The target is a DUF6388 family protein from the bacterial genus Robbsia; DUF stands for domain of unknown function, and the sequence studied may be one domain of a longer protein. The binder is a nanobody, a single antibody domain that meets its target mainly through three loops, CDR1, CDR2 and CDR3. The effects described here, like the structures behind them, are what a prediction model expects, and real binding may differ.

Target sequence: MSPEQLAEATRRFLEKNPKIANRIDMAAISDARQHDVSEDETRRFHIERAIGQQARMFNLDPYRYLLRLGVDDPAERERLSDAYDREAAQELGMTLEEYRKPTAAH
Starting nanobody sequence: QVQLQESGGGLVQAGGSLRLSCAASEHTYWLPIVGWFRQAPGKEREFVAAIHVVRDSTYYADSVKGRFTISRDNAKRTQYLQMSSLKPEDTAVYYCAALFGSLSENTLRLALYWGQGTQVTVSS

Folding the sequences together gives this model.
């Protein structure tokens, strides 16, 4: 995903989940005051956690979840999803074929 | 931020069994793959096993297929490597690993995170 696509996906996440967005804002304010750290950095941490929790509810990893939120074109979503799998396989030191070996478990 | 802690290593005789554990310092919903690598003295680190936490797919190096089993317990933020029919060539430092993405600097970056390692020694 481009930085612009990621920012749009994140904005849409917060817009679609206003109760979650409010909890993130309150937690970020509380953590920043208690630990004397940046509200923006703390808020970003809480956003990441919330996105991950929501993605798991849909049985998706966070990247695929963000693709569905931030990329409207199905062909572009598939291309970006494929590129992500290639990067993950590379980081693990395996072939893409090995990385994609099946499980249909849900 | 994420810390991985291995346990369960030790000395065991050939043909024996060990169970390694790896606990994460916090729930991270961004750890799509967790697994194990090992490094024997004078050798490069090699892949052992991995599990995808969403798809439940498992992956094994050919050298360990049928002898090792990877599993996880999300409630405990823990993954396990059950090692059976151990051989002297399985002697290595075993590293817990996690492939993690983060929204750092408004970009998603994949990185492989490592534990400190636990020694497994298989005597003949």
């Amino acid at each position: 995903m481009s930085p612009e696509q990621l920012a749009e996906a994140t904005r849409r996440f917060l817009e679609k989940n206003p109760k979650i967005a409010n909890r993130i804002d309150m937690a970020a304010i509380s953590d920043a005051r208690q630990h004397d750290v940046s509200e923006d950095e703390t808020r970003r941490f809480h956003i990441e956690r919330a996105i991950g929790q929501q993605a798991r509810m849909f049985n998706l990893d966070p990247y695929r979840y963000l693709l569905r939120l931030g990329v409207d074109d199905p062909a572009e979503r598939e291309r970006l999803s494929d590129a992500y799998d290639r990067e993950a396989a590379q980081e693990l030191g395996m072939t893409l074929e090995e990385y994609r070996k099946p499980t249909a478990a849900h | 931020q994420v810390q991985l802690q291995e346990s369960g290593g030790g000395l065991v005789q050939a043909g024996g069994s060990l169970r390694l554990s790896c606990a994460a310092s916090e729930h991270t919903y961004w750890l799509p793959i967790v697994g194990w690598f090992r490094q024997a003295p004078g050798k490069e680190r090699e892949f052992v096993a991995a599990i995808h936490v969403v798809r439940d797919s498992t992956y094994y190096a050919d050298s360990v297929k049928g002898r090792f089993t990877i599993s996880r317990d999300n409630a405990k933020r823990t993954q396990y490597l059950q090692m059976s029919s151990l051989k002297p060539e399985d002697t290595a430092v075993y590293y817990c690993a996690a492939l993690f993405g983060s929204l750092s600097e408004n970009t998603l970056r994949l990185a492989l995170y490592w534990g400190q390692g636990t020694q497994v020694t298989v005597s003949s």

Both chains are numbered sequentially from their first residue. The target's site is largely helical and mixes greasy and charged surface. Leu6, Ile51, Pro62, Tyr63, Leu66, Leu92 and Tyr99 offer hydrophobic contact, while Glu48, Glu87 and Glu91 bring negative charge and Arg49, Arg56 and Arg64 positive charge. In the starting model, the nanobody's Trp30 lies against Glu48, Ile51 and Pro62, and its CDR3 leucines spread over several of the target's helices. Each round below is compared with the parent sequence, meaning the best design so far.

The first round pairs two substitutions, tyrosine 59 to arginine in CDR2 and threonine 107 to leucine in CDR3. Tyr59 rests on the target's Met94 and Tyr99 and its side chain hydrogen-bonds to the backbone of Tyr99; Thr107 only grazes Pro3 and Leu6. The double variant is expected to be a far weaker binder, and the parent sequence stays as it was. The model no longer places the complex with confidence, so no new contacts can be described. Swapping an aromatic ring for a charged chain at 59 may contribute, but the pair cannot be separated.

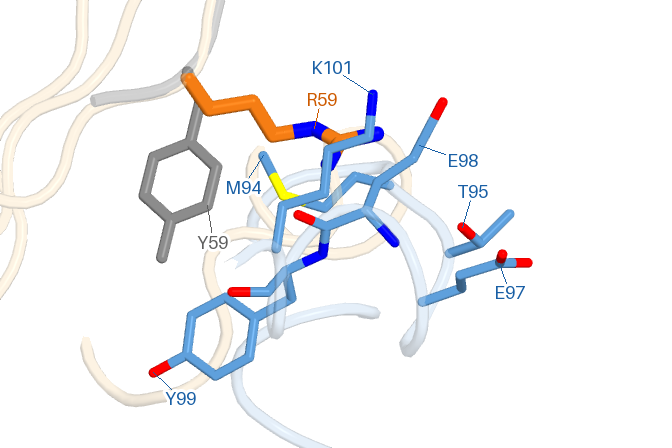
Tyrosine 59 to arginine, with the old side chain in gray, the new one in orange and target residues Met94, Glu98, Tyr99 and Lys101 among those in blue; the variant is laid onto the earlier design's pose. In every panel, a dashed line is a polar contact in that particular model; the text counts only contacts that most of the models share.

The next round combines isoleucine 33 to alanine in CDR1 with arginine 55 to aspartate in CDR2. Ile33 sits against the target's Leu92 and Tyr99, whereas Arg55 lies close to Arg64, a residue of the same charge. Together the substitutions are predicted to be severely damaging, and neither is kept. Again the modelled pose is unreliable. Alanine offers much less hydrophobic surface than isoleucine, which is a plausible part of the loss.

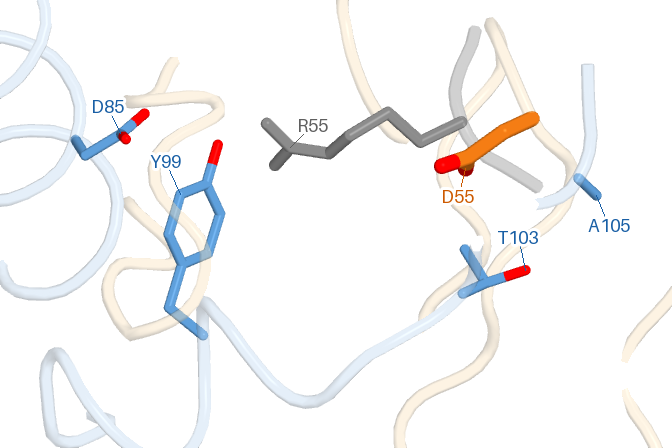
Arginine 55 to aspartate, laid onto the earlier design's pose, with target residues Asp85, Tyr99, Thr103 and Ala105.

Tyrosine 29 to asparagine, in CDR1, is then tried with leucine 99 to glutamine, in CDR3. Tyr29 covers the target's Arg49, Gly52 and Gln53, and Leu99 lies on Ala88 and Glu91. This pair is predicted to diminish binding strongly, so the parent sequence is unchanged. No trustworthy new contacts emerge. Both changes replace a larger, greasier side chain with a polar amide, which may cost hydrophobic contact, though the share of each is unknown.

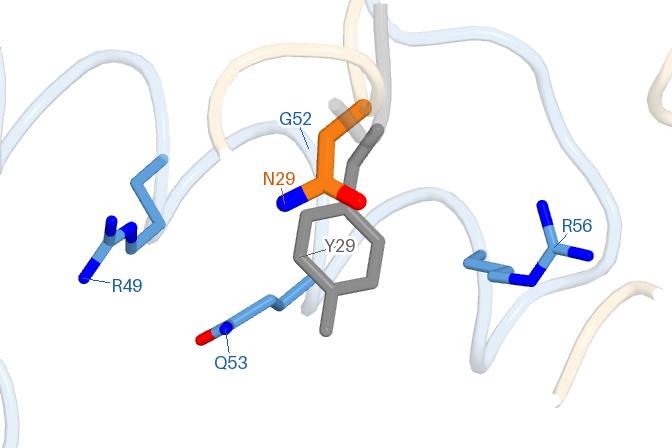
Tyrosine 29 to asparagine, with target residues Arg49, Gly52, Gln53 and Arg56.

A single substitution follows: leucine 112 to valine, near the end of CDR3, where the leucine lightly touches the target's Glu91 and Leu92. The variant is expected to be a weaker binder and is set aside. Its pose is too uncertain to show what valine does. Valine is one carbon shorter, so it may fill this spot less well.

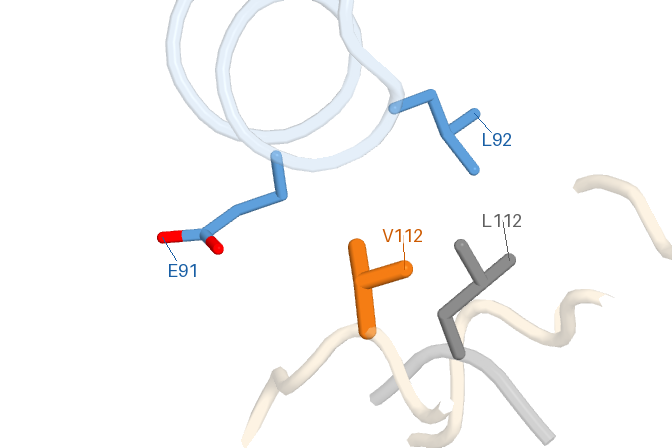
Leucine 112 to valine, with target residues Glu91 and Leu92.

Glycine 101 to leucine comes next, also alone. Gly101, in the middle of CDR3, has no steady contact with the target. The substitution is predicted to boost binding, and leucine 101 joins the parent sequence. The new side chain rests on Pro62 and Tyr63, and His27 now meets Phe45, although hydrogen bonds from Ser102 and Leu103 to Glu48 disappear. A likely reason is the added hydrophobic surface where glycine had none.

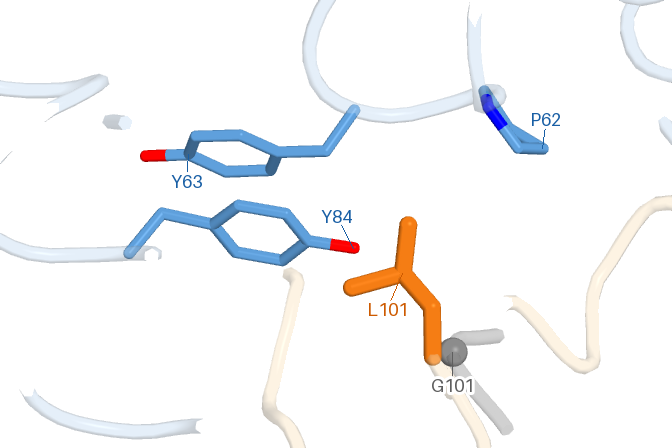
Glycine 101 to leucine, with target residues Pro62, Tyr63 and Tyr84.

The following round changes that new leucine 101 to lysine and, with it, leucine 110 to threonine. Leu101 lies on the target's Pro62 and Tyr63; Leu110 lies on Tyr84, Glu87 and Ala88. The combination is expected to bind far more weakly, and both leucines remain. The model gives no dependable placement. Each change gives up greasy surface at a partly hydrophobic patch, a reasonable but unseparated explanation.

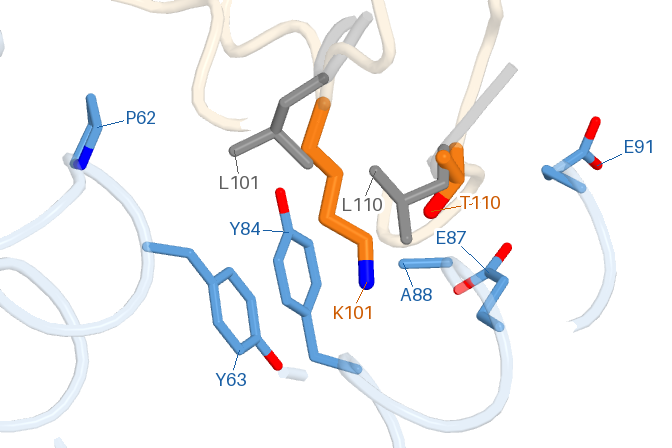
Leucine 101 to lysine and leucine 110 to threonine, with target residues Pro62, Tyr63, Tyr84, Glu87, Ala88 and Glu91.

Two glycines are introduced next: serine 57 to glycine in CDR2 and threonine 107 to glycine in CDR3. Ser57 touches the target's Pro102, and Thr107 brushes Pro3 and Leu6. The pair is predicted to be advantageous, and both glycines are carried forward. They themselves make only light contacts, but around them Trp30 reaches Leu66, His52 meets Tyr99, and the side chain of Asp56 hydrogen-bonds to the backbone of Ala105. In exchange, His27 leaves Phe45, Tyr29 leaves Arg56 and Val54 leaves Asp61. Smaller residues may let their neighbors settle closer; which glycine matters is not resolved.

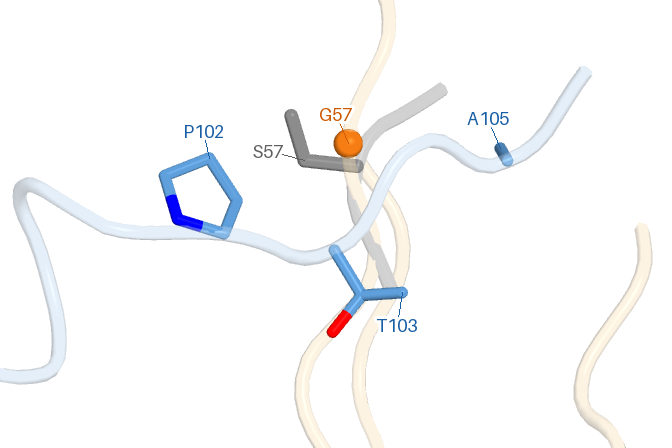
Serine 57 to glycine, with target residues Pro102, Thr103 and Ala105.

Position 29 returns with tyrosine 29 to glycine, alongside asparagine 106 to glycine in CDR3. In the current parent sequence Tyr29 has no steady contact, and Asn106 just reaches the target's Met1 and Pro3. This double variant is expected to be a stronger binder, and both substitutions are adopted. The backbone of Gly29 now hydrogen-bonds to Glu48, as does that of Leu103, while Leu99 gains Leu92 and Leu108 gains Leu66. Leu101 loses Pro62, and a backbone hydrogen bond from Leu110 to Glu87 is lost. Little side-chain contact was at stake at either position, which may be why glycine suits them.

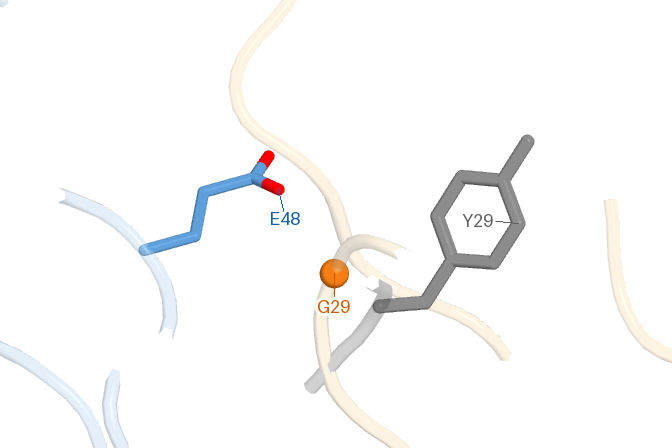
Tyrosine 29 to glycine, with target residue Glu48.

Leucine 99 to serine is now joined by glycine 106 to proline. Leu99 lies on the target's Ala88, Glu91 and Leu92; Gly106 only skims Pro3. Binding is predicted to fall sharply, and the parent sequence stands. Neither new residue keeps a steady contact, and Asp56 lets go of Ala104 and Ala105, despite a new hydrogen bond from Ser102 to Glu48. Serine is small and polar, so lost hydrophobic contact at 99 is a likely contributor.

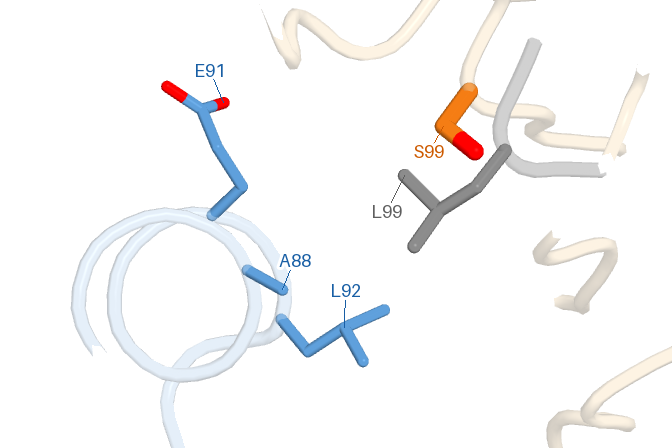
Leucine 99 to serine, with target residues Ala88, Glu91 and Leu92.

Tryptophan 30 to tyrosine is paired with leucine 101 to glycine. Trp30 spans the target's Glu48, Ile51, Gly52, Pro62 and Leu66 and hydrogen-bonds to the backbone of Glu48; Leu101 covers Tyr63. The two together are predicted to be highly damaging, and neither enters the parent sequence. Tyr30 touches only Pro62 and Tyr84, Gly101 touches nothing steadily, and the Gly29 hydrogen bond to Glu48 goes too. Less hydrophobic surface at both positions probably explains part of the drop.

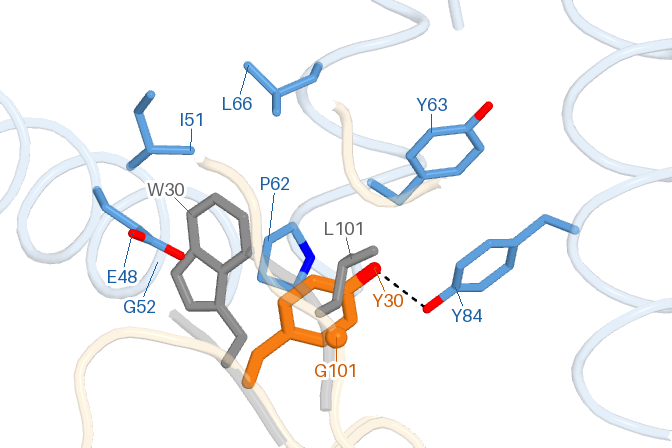
Tryptophan 30 to tyrosine and leucine 101 to glycine, with target residues Glu48, Ile51, Gly52, Pro62, Tyr63, Leu66 and Tyr84.

Glutamate 26 to aspartate is a small change at the start of CDR1, where Glu26 grazes the target's Phe45. It is predicted to be tolerated, with binding about the same, and the parent sequence keeps glutamate. Asp26 loses the light touch and Leu99 loses Leu92, while Arg55 forms a salt bridge with Asp61. The charge is preserved and little contact was at stake, consistent with so small an effect.

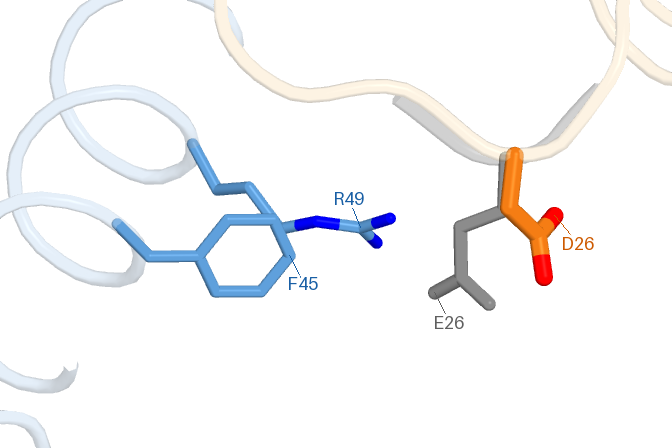
Glutamate 26 to aspartate, with target residues Phe45 and Arg49.

Two CDR2 substitutions come together next, isoleucine 51 to tyrosine and arginine 55 to aspartate. Ile51 barely meets the target's Ala105, and Arg55 still sits near the like-charged Arg64. The pair is expected to make a far weaker binder, and it is dropped. Neither new side chain finds a steady partner. Val54 shifts from Arg56 to Asp61, and Asp56 loses Ala104 and Ala105. The bulk of tyrosine may disturb this loop, but the contacts do not settle it.

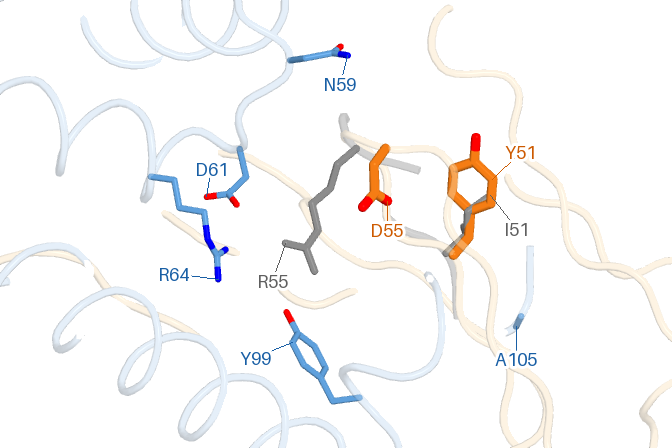
Isoleucine 51 to tyrosine and arginine 55 to aspartate, with target residues Asn59, Asp61, Arg64, Tyr99 and Ala105.

Tryptophan 30 is tested again, this time to aspartate, with serine 104 to threonine in CDR3. The tryptophan has the same broad contacts as before, and Ser104 only grazes the target's Arg44. The variant is predicted to diminish binding, and tryptophan 30 and serine 104 stay. Asp30 touches Gly52 and gains a salt bridge with Arg56, and Thr104 behaves like serine. One salt bridge probably does not repay the loss of a large aromatic surface.

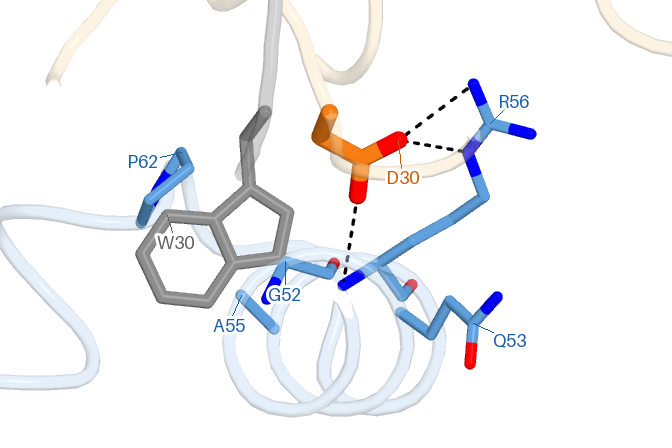
Tryptophan 30 to aspartate, with the old binder laid onto the new pose and target residues Gly52, Gln53, Ala55, Arg56 and Pro62.

Leucine 112 to glutamine, made alone, revisits the residue that lies on the target's Glu91. Binding is expected to weaken greatly, so leucine remains. Gln112 still covers Glu91 and even hydrogen-bonds to its backbone, but Trp30 loses Leu66 and Asp56 loses Ala104 and Ala105. The likely cost is a polar group where a greasy one fits better.

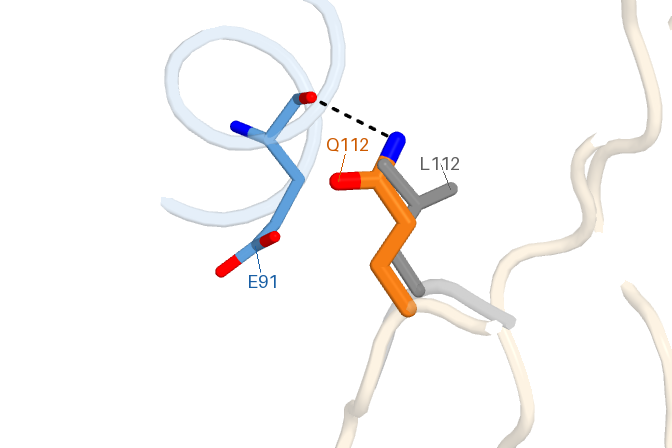
Leucine 112 to glutamine, with target residue Glu91.

The same position then goes from leucine to lysine, together with glycine 106 to tyrosine. Leu112 lies on the target's Glu91 and Gly106 skims Pro3. This pair is predicted to be severely damaging, and the parent sequence does not change. Lys112 keeps Glu91 and hydrogen-bonds to its backbone, Tyr106 merely brushes Pro3, and new contacts to Thr103 and Ala104 arise in CDR2. As with glutamine, a polar end may suit position 112 poorly, even beside an acidic residue.

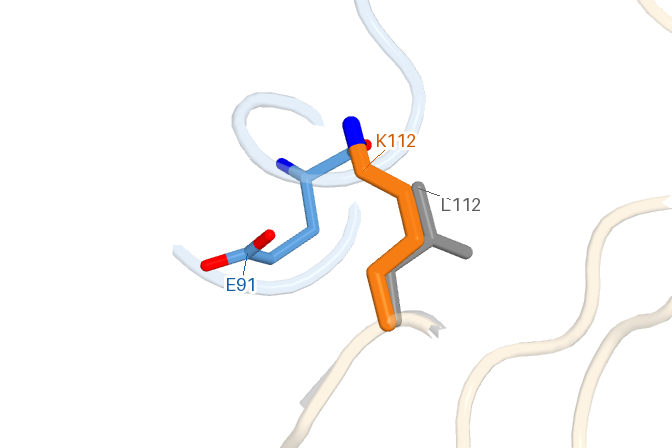
Leucine 112 to lysine, with target residue Glu91.

Leucine 103 to threonine is a lone substitution in CDR3. Leu103 lies against the target's Leu6 and Glu48, and its backbone hydrogen-bonds to Glu48. The change is predicted to boost binding, and threonine 103 enters the parent sequence. Thr103 still rests on Leu6 and now hydrogen-bonds to Glu48 through its side chain. A small residue that is part greasy and part polar plausibly suits a spot between a leucine and a glutamate.

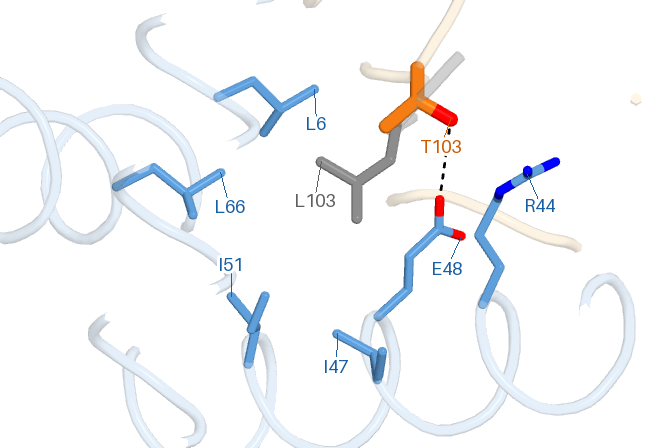
Leucine 103 to threonine, with target residues Leu6, Arg44, Ile47, Glu48, Ile51 and Leu66.

Histidine 52 to arginine, in CDR2, is combined with glutamate 105 to glycine, in CDR3. His52 lies on the target's Tyr99, and Glu105 lightly touches Pro3. The result is expected to be a weaker binder, and both original residues are retained. Arg52 hydrogen-bonds to the backbone of Tyr99 instead of covering its ring, Gly105 touches nothing steadily, and Asp56 again loses Ala104 and Ala105. Losing the aromatic histidine beside Tyr99 may matter, though the pair hides its share.

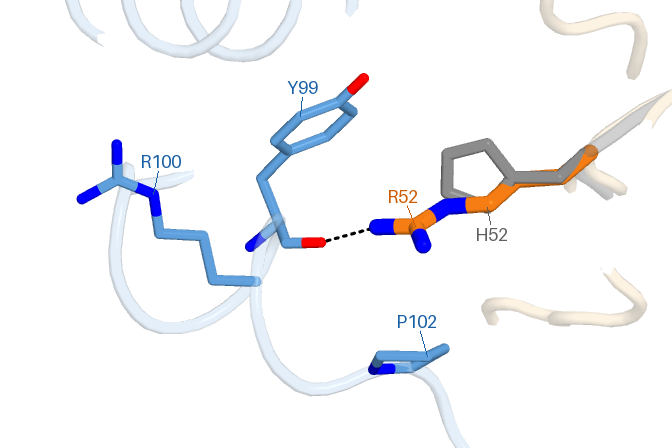
Histidine 52 to arginine, with target residues Tyr99, Arg100 and Pro102.

Leucine 99 to arginine is tried with glycine 106 to aspartate. Leu99 lies on the target's Ala88 and Glu91, and Gly106 grazes Met1 and Pro3. The double variant is predicted to bind far less well, and it is not kept. The pose is not dependable enough to read. Arginine might be expected to welcome nearby Glu87 and Glu91, so its charge evidently does not rescue the pair.

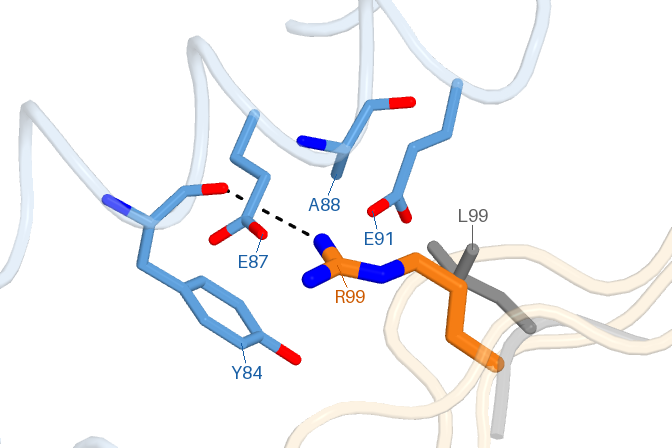
Leucine 99 to arginine, with target residues Tyr84, Glu87, Ala88 and Glu91.

Arginine 55 to aspartate now stands alone, with Arg55 still close to the target's like-charged Arg64. It is predicted to be damaging, and arginine is retained. Asp55 makes no steady contact, Val54 loses Arg56, and Asp56 loses Ala104 and Ala105. Simple charge matching would favor aspartate here, so the contacts at position 55 do not explain the result.

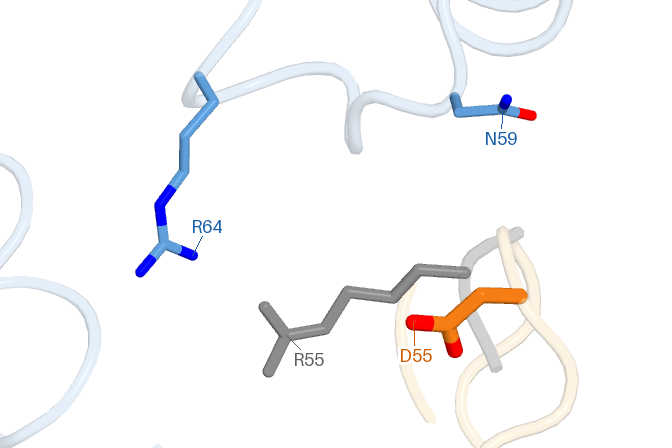
Arginine 55 to aspartate, with target residues Asn59 and Arg64.

The best design overall is therefore the parent sequence reached with threonine 103. It differs from the start by glycine 29, glycine 57, leucine 101, threonine 103, glycine 106 and glycine 107, and is predicted to be a far stronger binder than the starting nanobody.

Best nanobody sequence: QVQLQESGGGLVQAGGSLRLSCAASEHTGWLPIVGWFRQAPGKEREFVAAIHVVRDGTYYADSVKGRFTISRDNAKRTQYLQMSSLKPEDTAVYYCAALFLSTSEGGLRLALYWGQGTQVTVSS

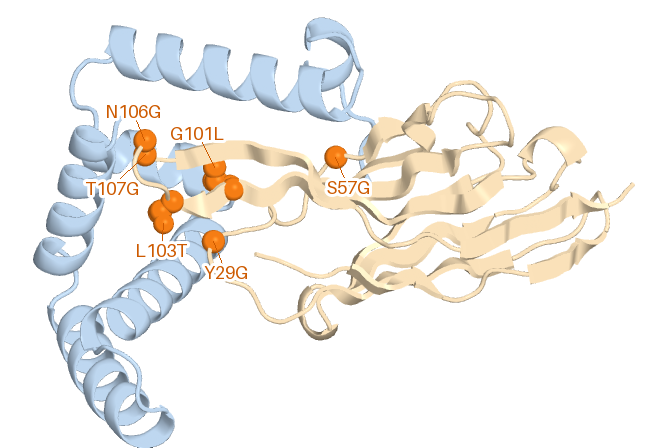
The whole final complex, with the target in pale blue, the binder in pale orange and the side chains that differ from the start as orange spheres.

Taken together, the predictions favor a binder that brings hydrophobic side chains to the target's helices. Leucine at 112 has the firmest support: valine and glutamine each lower predicted binding alone, and lysine does so in a pair. Leucine at 101 helps by itself, resting on the target's Tyr63, and the pairs that remove it fare badly. Leucine at 99, against Ala88 and Glu91, is probably also wanted, since glutamine, serine and arginine all appear in much weaker pairs. Tryptophan at 30 seems to need its full aromatic surface over Glu48, Ile51, Pro62 and Leu66, though its replacements were likewise never tested alone. Ile33, Tyr59 and Leu110 make similar contacts, but each was changed only once, in company.

Polar groups earn their place selectively. Threonine at 103 serves both Leu6 and Glu48, and Asp56 holds the backbone of Ala105 in the best model. Glycine is favored at 29 and 106 as a pair, and at 57 and 107 as another; proline, tyrosine and aspartate at 106 occur only in poor pairs. What to avoid is polar or charged replacement of the contacting leucines, even beside the target's glutamates, and aspartate at 55, despite the nearby Arg64.